Our target is ribonuclease HII from Clostridia, and our binder is a nanobody; residue numbers simply count along each chain as shown.

Target sequence: MDNLIKDMRENLNSYSFKVVSDLVKELEVNRDNKAQIKELADLLKEDKRKNVSSLGNRLEKNLNNLIKEEERVKNMYLFDKSFGDYKYVAGVDEVGRGPLAGPIVSAAVILDSSDLDDIILYINDSKKLSEHKREELSEIIKEKALSYSISMCDSKEIDEKGIGYCNNEVFIKACEGLSIKPDLVLSDGYLIKNFNGENKHVIKGDTKSACIACASIIAKVYRDNIMKEYNKKYPQYDFEKNVGYGTKTHVDALKEVGPTEIHRMSFLKNIL

Starting binder, our first template: EVQLVESGGGLVQAGGSLRLSCVASGIDISDHPMAWYRQPPGNERDWVATIFYSTPDYADSVKGRFTVSRDNAKNTLYLQMNSLEPEDTATYYCWDYESKIWGQGTLVTVSS

In silico complex, binder last:
Amino acid sequence: MDNLIKDMRENLNSYSFKVVSDLVKELEVNRDNKAQIKELADLLKEDKRKNVSSLGNRLEKNLNNLIKEEERVKNMYLFDKSFGDYKYVAGVDEVGRGPLAGPIVSAAVILDSSDLDDIILYINDSKKLSEHKREELSEIIKEKALSYSISMCDSKEIDEKGIGYCNNEVFIKACEGLSIKPDLVLSDGYLIKNFNGENKHVIKGDTKSACIACASIIAKVYRDNIMKEYNKKYPQYDFEKNVGYGTKTHVDALKEVGPTEIHRMSFLKNIL
Amino acid sequence: EVQLVESGGGLVQAGGSLRLSCVASGIDISDHPMAWYRQPPGNERDWVATIFYSTPDYADSVKGRFTVSRDNAKNTLYLQMNSLEPEDTATYYCWDYESKIWGQGTLVTVSS
Repeated sequence: MDNLIKDMRENLNSYSFKVVSDLVKELEVNRDNKAQIKELADLLKEDKRKNVSSLGNRLEKNLNNLIKEEERVKNMYLFDKSFGDYKYVAGVDEVGRGPLAGPIVSAAVILDSSDLDDIILYINDSKKLSEHKREELSEIIKEKALSYSISMCDSKEIDEKGIGYCNNEVFIKACEGLSIKPDLVLSDGYLIKNFNGENKHVIKGDTKSACIACASIIAKVYRDNIMKEYNKKYPQYDFEKNVGYGTKTHVDALKEVGPTEIHRMSFLKNIL
Repeated sequence: EVQLVESGGGLVQAGGSLRLSCVASGIDISDHPMAWYRQPPGNERDWVATIFYSTPDYADSVKGRFTVSRDNAKNTLYLQMNSLEPEDTATYYCWDYESKIWGQGTLVTVSS
């Protein structure tokens, strides 16, 4: 990065627009190079060529977008701290209430909120993220979290006890699996019933809370990978796309070849 | 109460276009897998399109002509229907896979 800025400061006037454009196009704007990106953008904006100065303006826009995203994520961390003076706040979220097949999965996450300059950038509602970005963030979260835990209930337990009971159980089990006992648990959408500890629910928590957003991402990636593995065993149902939801392809397969051991038989009464 | 309300149906000549809307109230559908179905007169409901987060899928009969999309800020699902054919005549319904609720339907009539 510093070598590129030095080269551009010395040689920009001798480079064609294509050379400059190709060099700028390869740049990643990130948290580690904000000052250098600012410097390069300012240098390009001063160029007499309109197409080069436009590259500088675009680079500055990309930098400003990064700064806005940093502020958004910092506010999510501050949200977790807004409930009081708690040392360990856990976020918990589930995935898989609506599908006809597969488990309900929950994750719980405790983040290090002591340093707001060391945040997990780009965390958001897991469903708003691309698959590649979710997988990337899931690995970062697992590395940087103070603790995380994943729990699930399979289709047979859902049939025996009901989806509402299982949702509550996976919340409890995810929290109990943490290596650090949380002082406060924030759950997405649903209050955890009969929880031994202090807990609150947050409406749309995966968009407001950093720890709930991280839990959402981990749970989603984990469950999606389970359904991808089942797609290898049962390719007829298209689980890698629908992840167990009752899409046309899934329902047609149910009618043609019947259910598998991972189907929630109690959910199939109006289909079979 | 919790409702899905379709609109945008009507009479259109073959080759024409319509845009259907499905507005949710009482629930937030921004993160839900959603679908469009249609029921031709005297027939069963047929699947038209699904949007799974940001990924659409289409029945072969409408692929290339119809586009499903959503506006999460408006809590609304859309179906853009182009190059309409008389066989597209049906009542169109939106479906929420997560909450398992139907809309009330909007009638589309395509004249030859």

Everything here is computed, not measured: a model generates the interfaces, and the binding effects are predicted by scoring them.

## Step 1: Y53→K

It is the Y53→K variant whose binding to the target we assess here, and that binding is predicted to be weaker than the template's. Residue 53 sits in CDR2, the binder's second loop. In the template, Y53 lies against two target lysines, K127 and K220, and hydrogen-bonds to K220. With lysine there, the model offers no placement it trusts, so we can't name new contacts. A likely reason is charge: the swap brings a positive side chain to a positive patch. The template stays as it is.

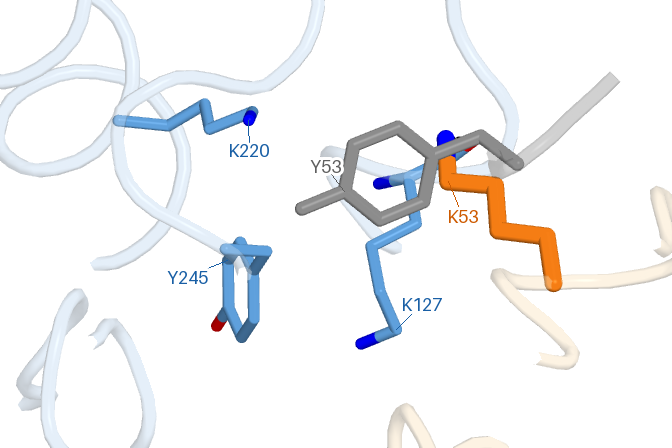
Close-up of Y53→K, with the old side chain in gray, the new one in orange, and target residues K127, K220 and Y245 in blue. Each close-up shows one of several predicted models, with close polar atoms joined by dashes; the text counts only contacts that most of the models share.

## Step 2: I29→L with Y53→K

With I29→L and Y53→K together, the binder is expected to hold the target less firmly. I29 is in CDR1, the first loop, and has no steady contact with the target in the template. Leucine is a close relative, equally greasy, and neither new side chain gets a reliable placement. K53 faces the same problem as before, lysine near lysines, and that probably accounts for at least part of the loss. What I29→L does by itself we can't tell. Neither swap is kept.

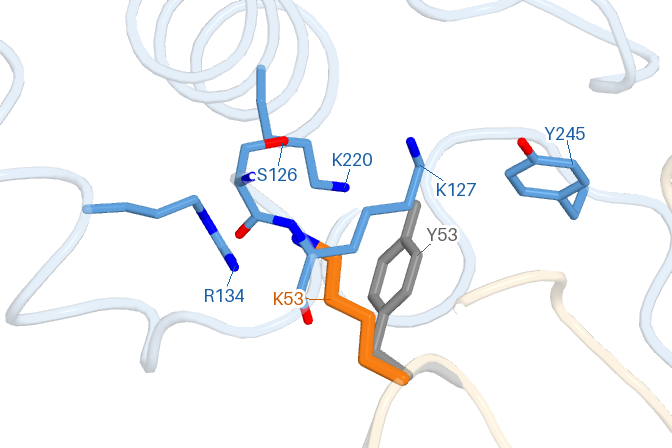
Close-up of Y53→K from the paired variant, laid onto the earlier design's pose, with target residues S126, K127, R134, K220 and Y245.

## Step 3: D28→L with P33→V

Basically, D28→L plus P33→V pushes predicted binding downward. Both residues are in CDR1. In the template, D28 forms a salt bridge with the target's K204, while P33 rests on the target's Y245. The model isn't sure where either replacement goes. Leucine has no charge to offer K204, which may be part of the cost, but valine also replaces the proline, and the pair can't be pulled apart here. The template carries on unchanged.

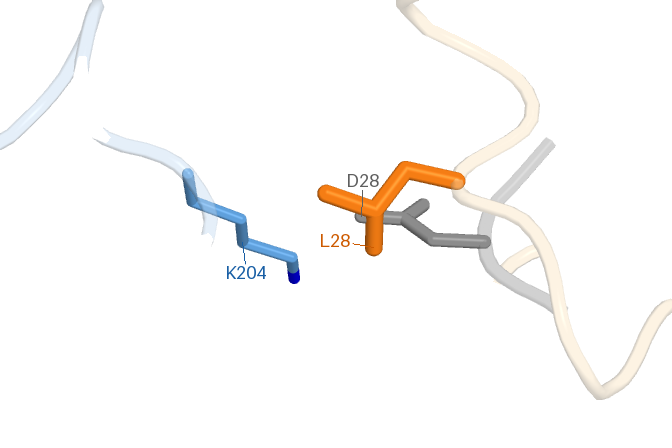
Close-up of D28→L from the paired variant, laid onto the earlier design's pose, with target residue K204.

## Step 4: D28→Y

When D28→Y is introduced into the template, predicted binding to the target holds steady. This is the same CDR1 position, now changed alone. The aspartate's salt bridge with K204 goes, and in its place the tyrosine lies against both I203 and K204 of the target. It seems that the broad contact of an aromatic ring can make up for the lost charge pairing. With nothing gained overall, the template keeps D28.

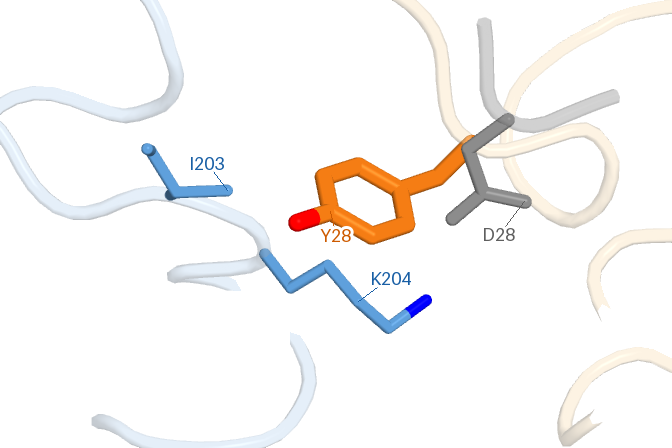
Close-up of D28→Y, with target residues I203 and K204.

## Step 5: F52→L with E98→Q

Introduce F52→L and E98→Q, and what you get is a predicted decline in binding. F52, in CDR2, packs against the target's N242 and Y245. The binder's E98, in CDR3, the third loop, hydrogen-bonds to that same Y245. Neither new side chain has a dependable pose. Glutamine is about the size of glutamate but carries no charge, and leucine is smaller than phenylalanine and not aromatic. Either change could be to blame, and this step doesn't say which. Both are dropped.

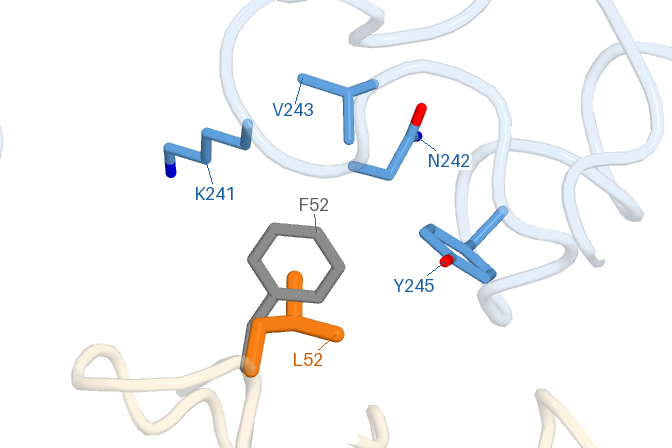
Close-up of F52→L from the paired variant, laid onto the earlier design's pose, with target residues K241, N242, V243 and Y245.

## Step 6: F52→L with Y53→D

For F52→L together with Y53→D, predicted binding to the target is much higher. These are neighbors in CDR2. L52 keeps the phenylalanine's contacts, packing on N242 and Y245. Next door, Y53 gives up its packing on K127 and its hydrogen bond to K220, and D53 forms a salt bridge with K220 instead. Opposite charges plausibly help, even though D53 also sits near a target residue of its own charge, D224. The gain belongs to the pair, since neither swap is tested alone on this template. Both go forward, and the template now carries L52 and D53.

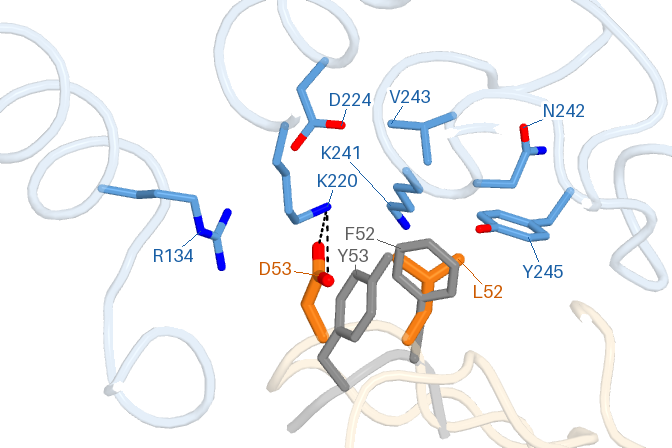
Close-up of F52→L and Y53→D, with target residues R134, K220, D224, K241, N242, V243 and Y245.

## Step 7: L52→D with D53→N

It is the variant with L52→D and D53→N whose binding we assess now, and that binding is predicted to be far weaker than the template's. L52 has been packing on N242 and Y245, and D53 pairing with K220. The new side chains have no trustworthy placement. Chemically, the swaps put a charge where a greasy side chain was and remove the charge that faced the lysine. Either could hurt, and the two can't be separated. The template keeps L52 and D53.

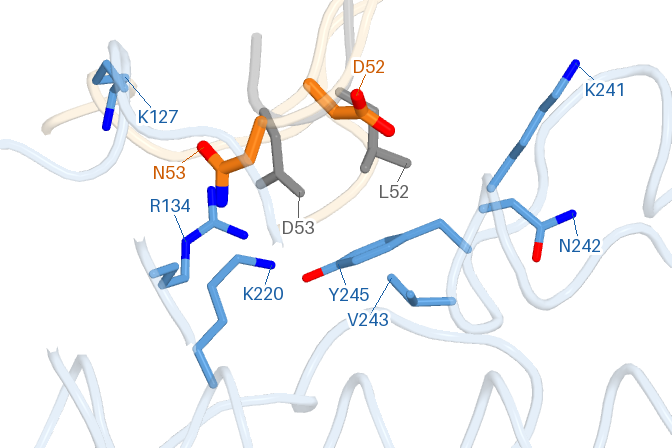
Close-up of L52→D and D53→N, laid onto the earlier design's pose, with target residues K127, R134, K220, K241, N242, V243 and Y245.

## Step 8: P33→S

With P33→S, the binder is predicted to hold the target far less firmly. Here the CDR1 proline is changed alone. In the template it packs on Y245, and the model can't place the serine with confidence. Serine is small and polar, so it probably can't replace the proline's compact, greasy surface against an aromatic ring. P33 stays.

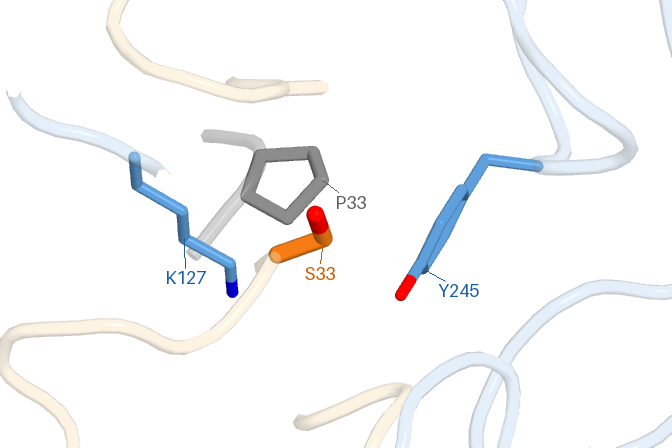
Close-up of P33→S, with target residues K127 and Y245.

## Step 9: E98→S

Basically, E98→S pushes predicted binding sharply downward. In the current template, the binder's E98 is busy: it packs on Y245, hydrogen-bonds to it, and hydrogen-bonds to the backbone of the target's own residue 98, a glycine. It does this despite sitting near E94, a target residue of like charge. The serine has no pose worth reading. It is shorter and uncharged, so it probably can't cover the same ground. The template holds on to E98.

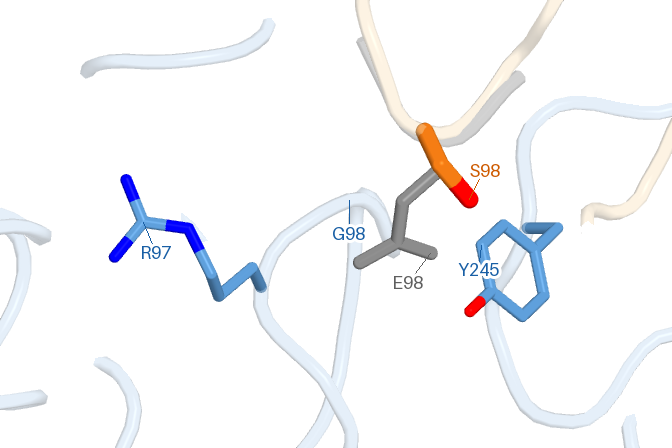
Close-up of E98→S, laid onto the earlier design's pose, with target residues R97, G98 and Y245.

## Step 10: D53→Y with K100→F

When D53→Y and K100→F are introduced into the template, predicted binding to the target declines. Y53 returns to packing on K127 and hydrogen-bonding to K220, in place of the aspartate's salt bridge. In CDR3, K100 had packed on G98 and F267 and hydrogen-bonded to the G98 backbone. F100 packs more widely, on R97, G98, I163 and F267, but has no such hydrogen bond.

The whole pose shifts too: D28 gains a salt bridge with K204 and Y37 packs on I271, while D31 loses its salt bridge with K127. So there is more greasy contact and still a poorer prediction. The lost charges at 53 and 100 may matter, but the swaps came together. Neither is kept.

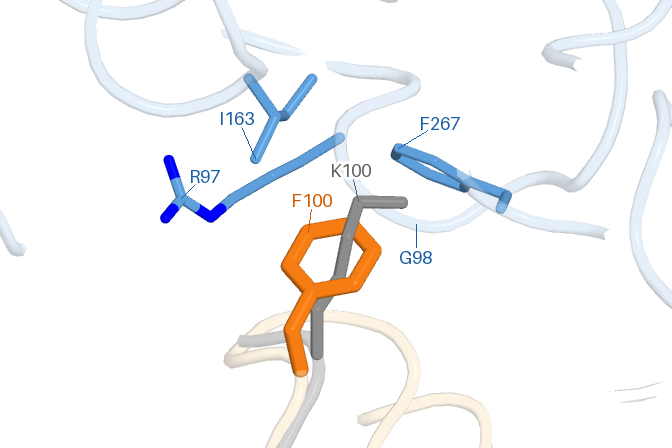
Close-up of K100→F, with the old binder laid onto the new pose and target residues R97, G98, I163 and F267.

## Step 11: E98→Q

Introduce E98→Q, and what you get is a large predicted decline in binding. This time the glutamine comes alone. It nearly matches glutamate in size and can still hydrogen-bond, yet the model finds no placement for it that we can rely on. The main thing removed is the negative charge, so the charge itself probably matters here. The template keeps its glutamate.

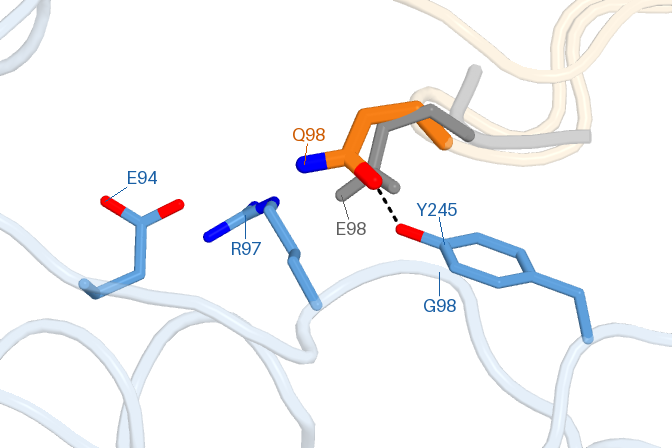
Close-up of E98→Q, with target residues E94, R97, G98 and Y245.

## Step 12: D28→N with P33→L

For D28→N together with P33→L, predicted binding to the target is far lower. In this template D28 packs on K204, and P33 packs on Y245 as before. Neither replacement is placed with any certainty. Leucine is as greasy as proline but lacks its rigid ring, so shape may count at 33 as well as greasiness. Asparagine drops the charge at 28, and its share of the loss is unknown. The template is unchanged.

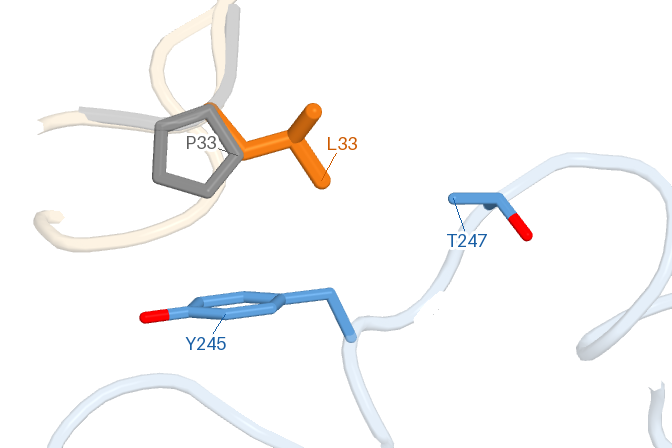
Close-up of P33→L from the paired variant, laid onto the earlier design's pose, with target residues Y245 and T247.

## Step 13: K100→R

It is the K100→R variant whose binding we assess here, and that binding is predicted to be stronger than the template's. The lysine's hydrogen bond to the G98 backbone is gone, and R100 packs on F267. Arginine keeps the positive charge and has a flat end group that suits an aromatic ring, which may be why it does well.

The pose shifts again. D28 gains its salt bridge with K204 and Y37 reaches I271, just as they did with F100, so those gains alone don't guarantee a better prediction. D31 and D53 lose their salt bridges with K127 and K220. R100 joins the template.

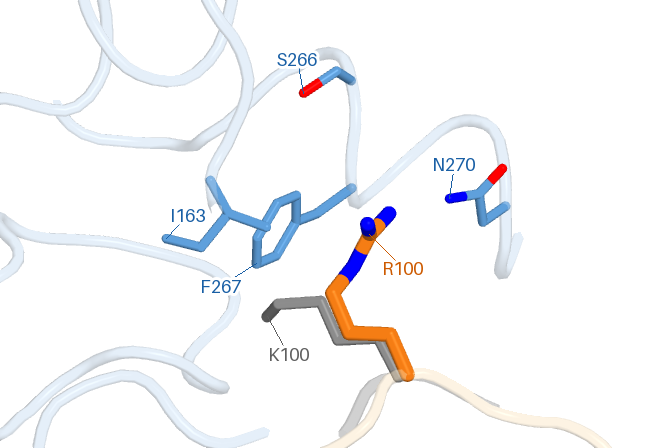
Close-up of K100→R, with the old binder laid onto the new pose and target residues I163, S266, F267 and N270.

## Step 14: S54→D

With S54→D, the binder is predicted to hold the target more firmly. Residue 54 is in CDR2, beside D53, and neither the old serine nor the new aspartate makes a steady contact with the target. The contacts therefore don't explain the gain. A longer-range pull between the added negative charge and the target's lysines is possible, but nothing here shows it. D54 goes into the template all the same.

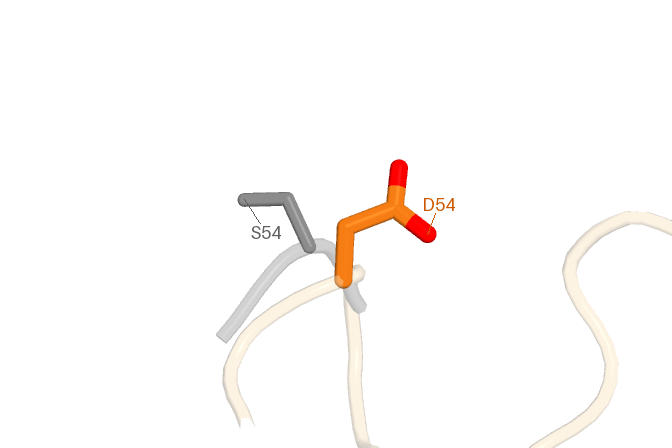
Close-up of S54→D, where no target residue is close enough to be drawn.

## Step 15: P33→E

Basically, P33→E pushes predicted binding far downward. The proline has been packing on Y245, and the glutamate gets no pose we can trust. A flexible, charged side chain is probably a poor substitute for a compact, greasy one against that ring. P33 stays, and the template with it.

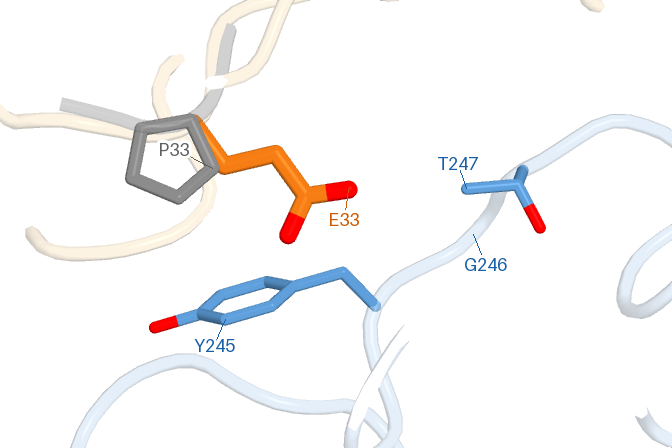
Close-up of P33→E, laid onto the earlier design's pose, with target residues Y245, G246 and T247.

## Where the template ends up

The best design overall is the template from step 14, with F52→L, Y53→D, S54→D and K100→R. Its binding is predicted to be far stronger than the starting binder's.

Final binder: EVQLVESGGGLVQAGGSLRLSCVASGIDISDHPMAWYRQPPGNERDWVATILDDTPDYADSVKGRFTVSRDNAKNTLYLQMNSLEPEDTATYYCWDYESRIWGQGTLVTVSS

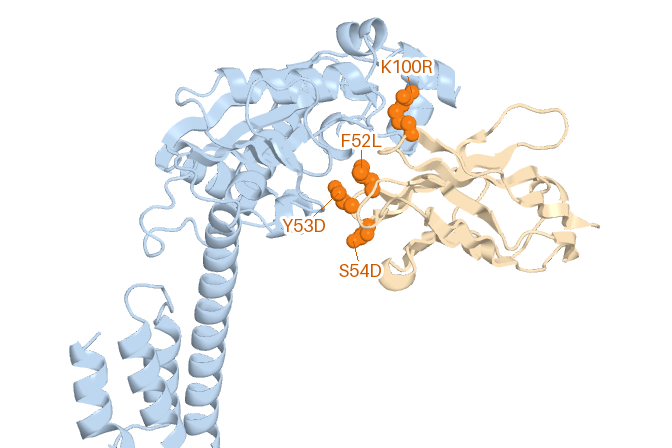
The whole final complex, with the target in pale blue, the binder in pale orange, and the side chains that differ from the start as orange spheres.

## What this target wants from a binder

The predictions favor a binder that gathers around the target's Y245 and puts negative charge near its lysines. P33, L52, Y97 and E98 all meet Y245 in the final model.

At 33, keep proline: serine and glutamate each fail badly alone, and valine and leucine do poorly in pairs. At 98, keep glutamate, because even the closely matched glutamine costs a lot. At 52, a greasy side chain looks right. Leucine does well beside D53, while aspartate does badly, though only in company with another swap.

Near the lysines, avoid adding positive charge at 53. Aspartate is favored there as L52's partner, but its salt bridge with K220 is gone once R100 arrives, so that bond isn't essential. At 28, aspartate and tyrosine come out level in the starting binder; leucine and asparagine were tried only alongside changes to P33, so they remain open. D54 helps for reasons the contacts don't show.

At 100, choose arginine, which packs on F267 and keeps its charge. Phenylalanine packs there too, but it comes out worse in a pair, so its own effect is unsettled.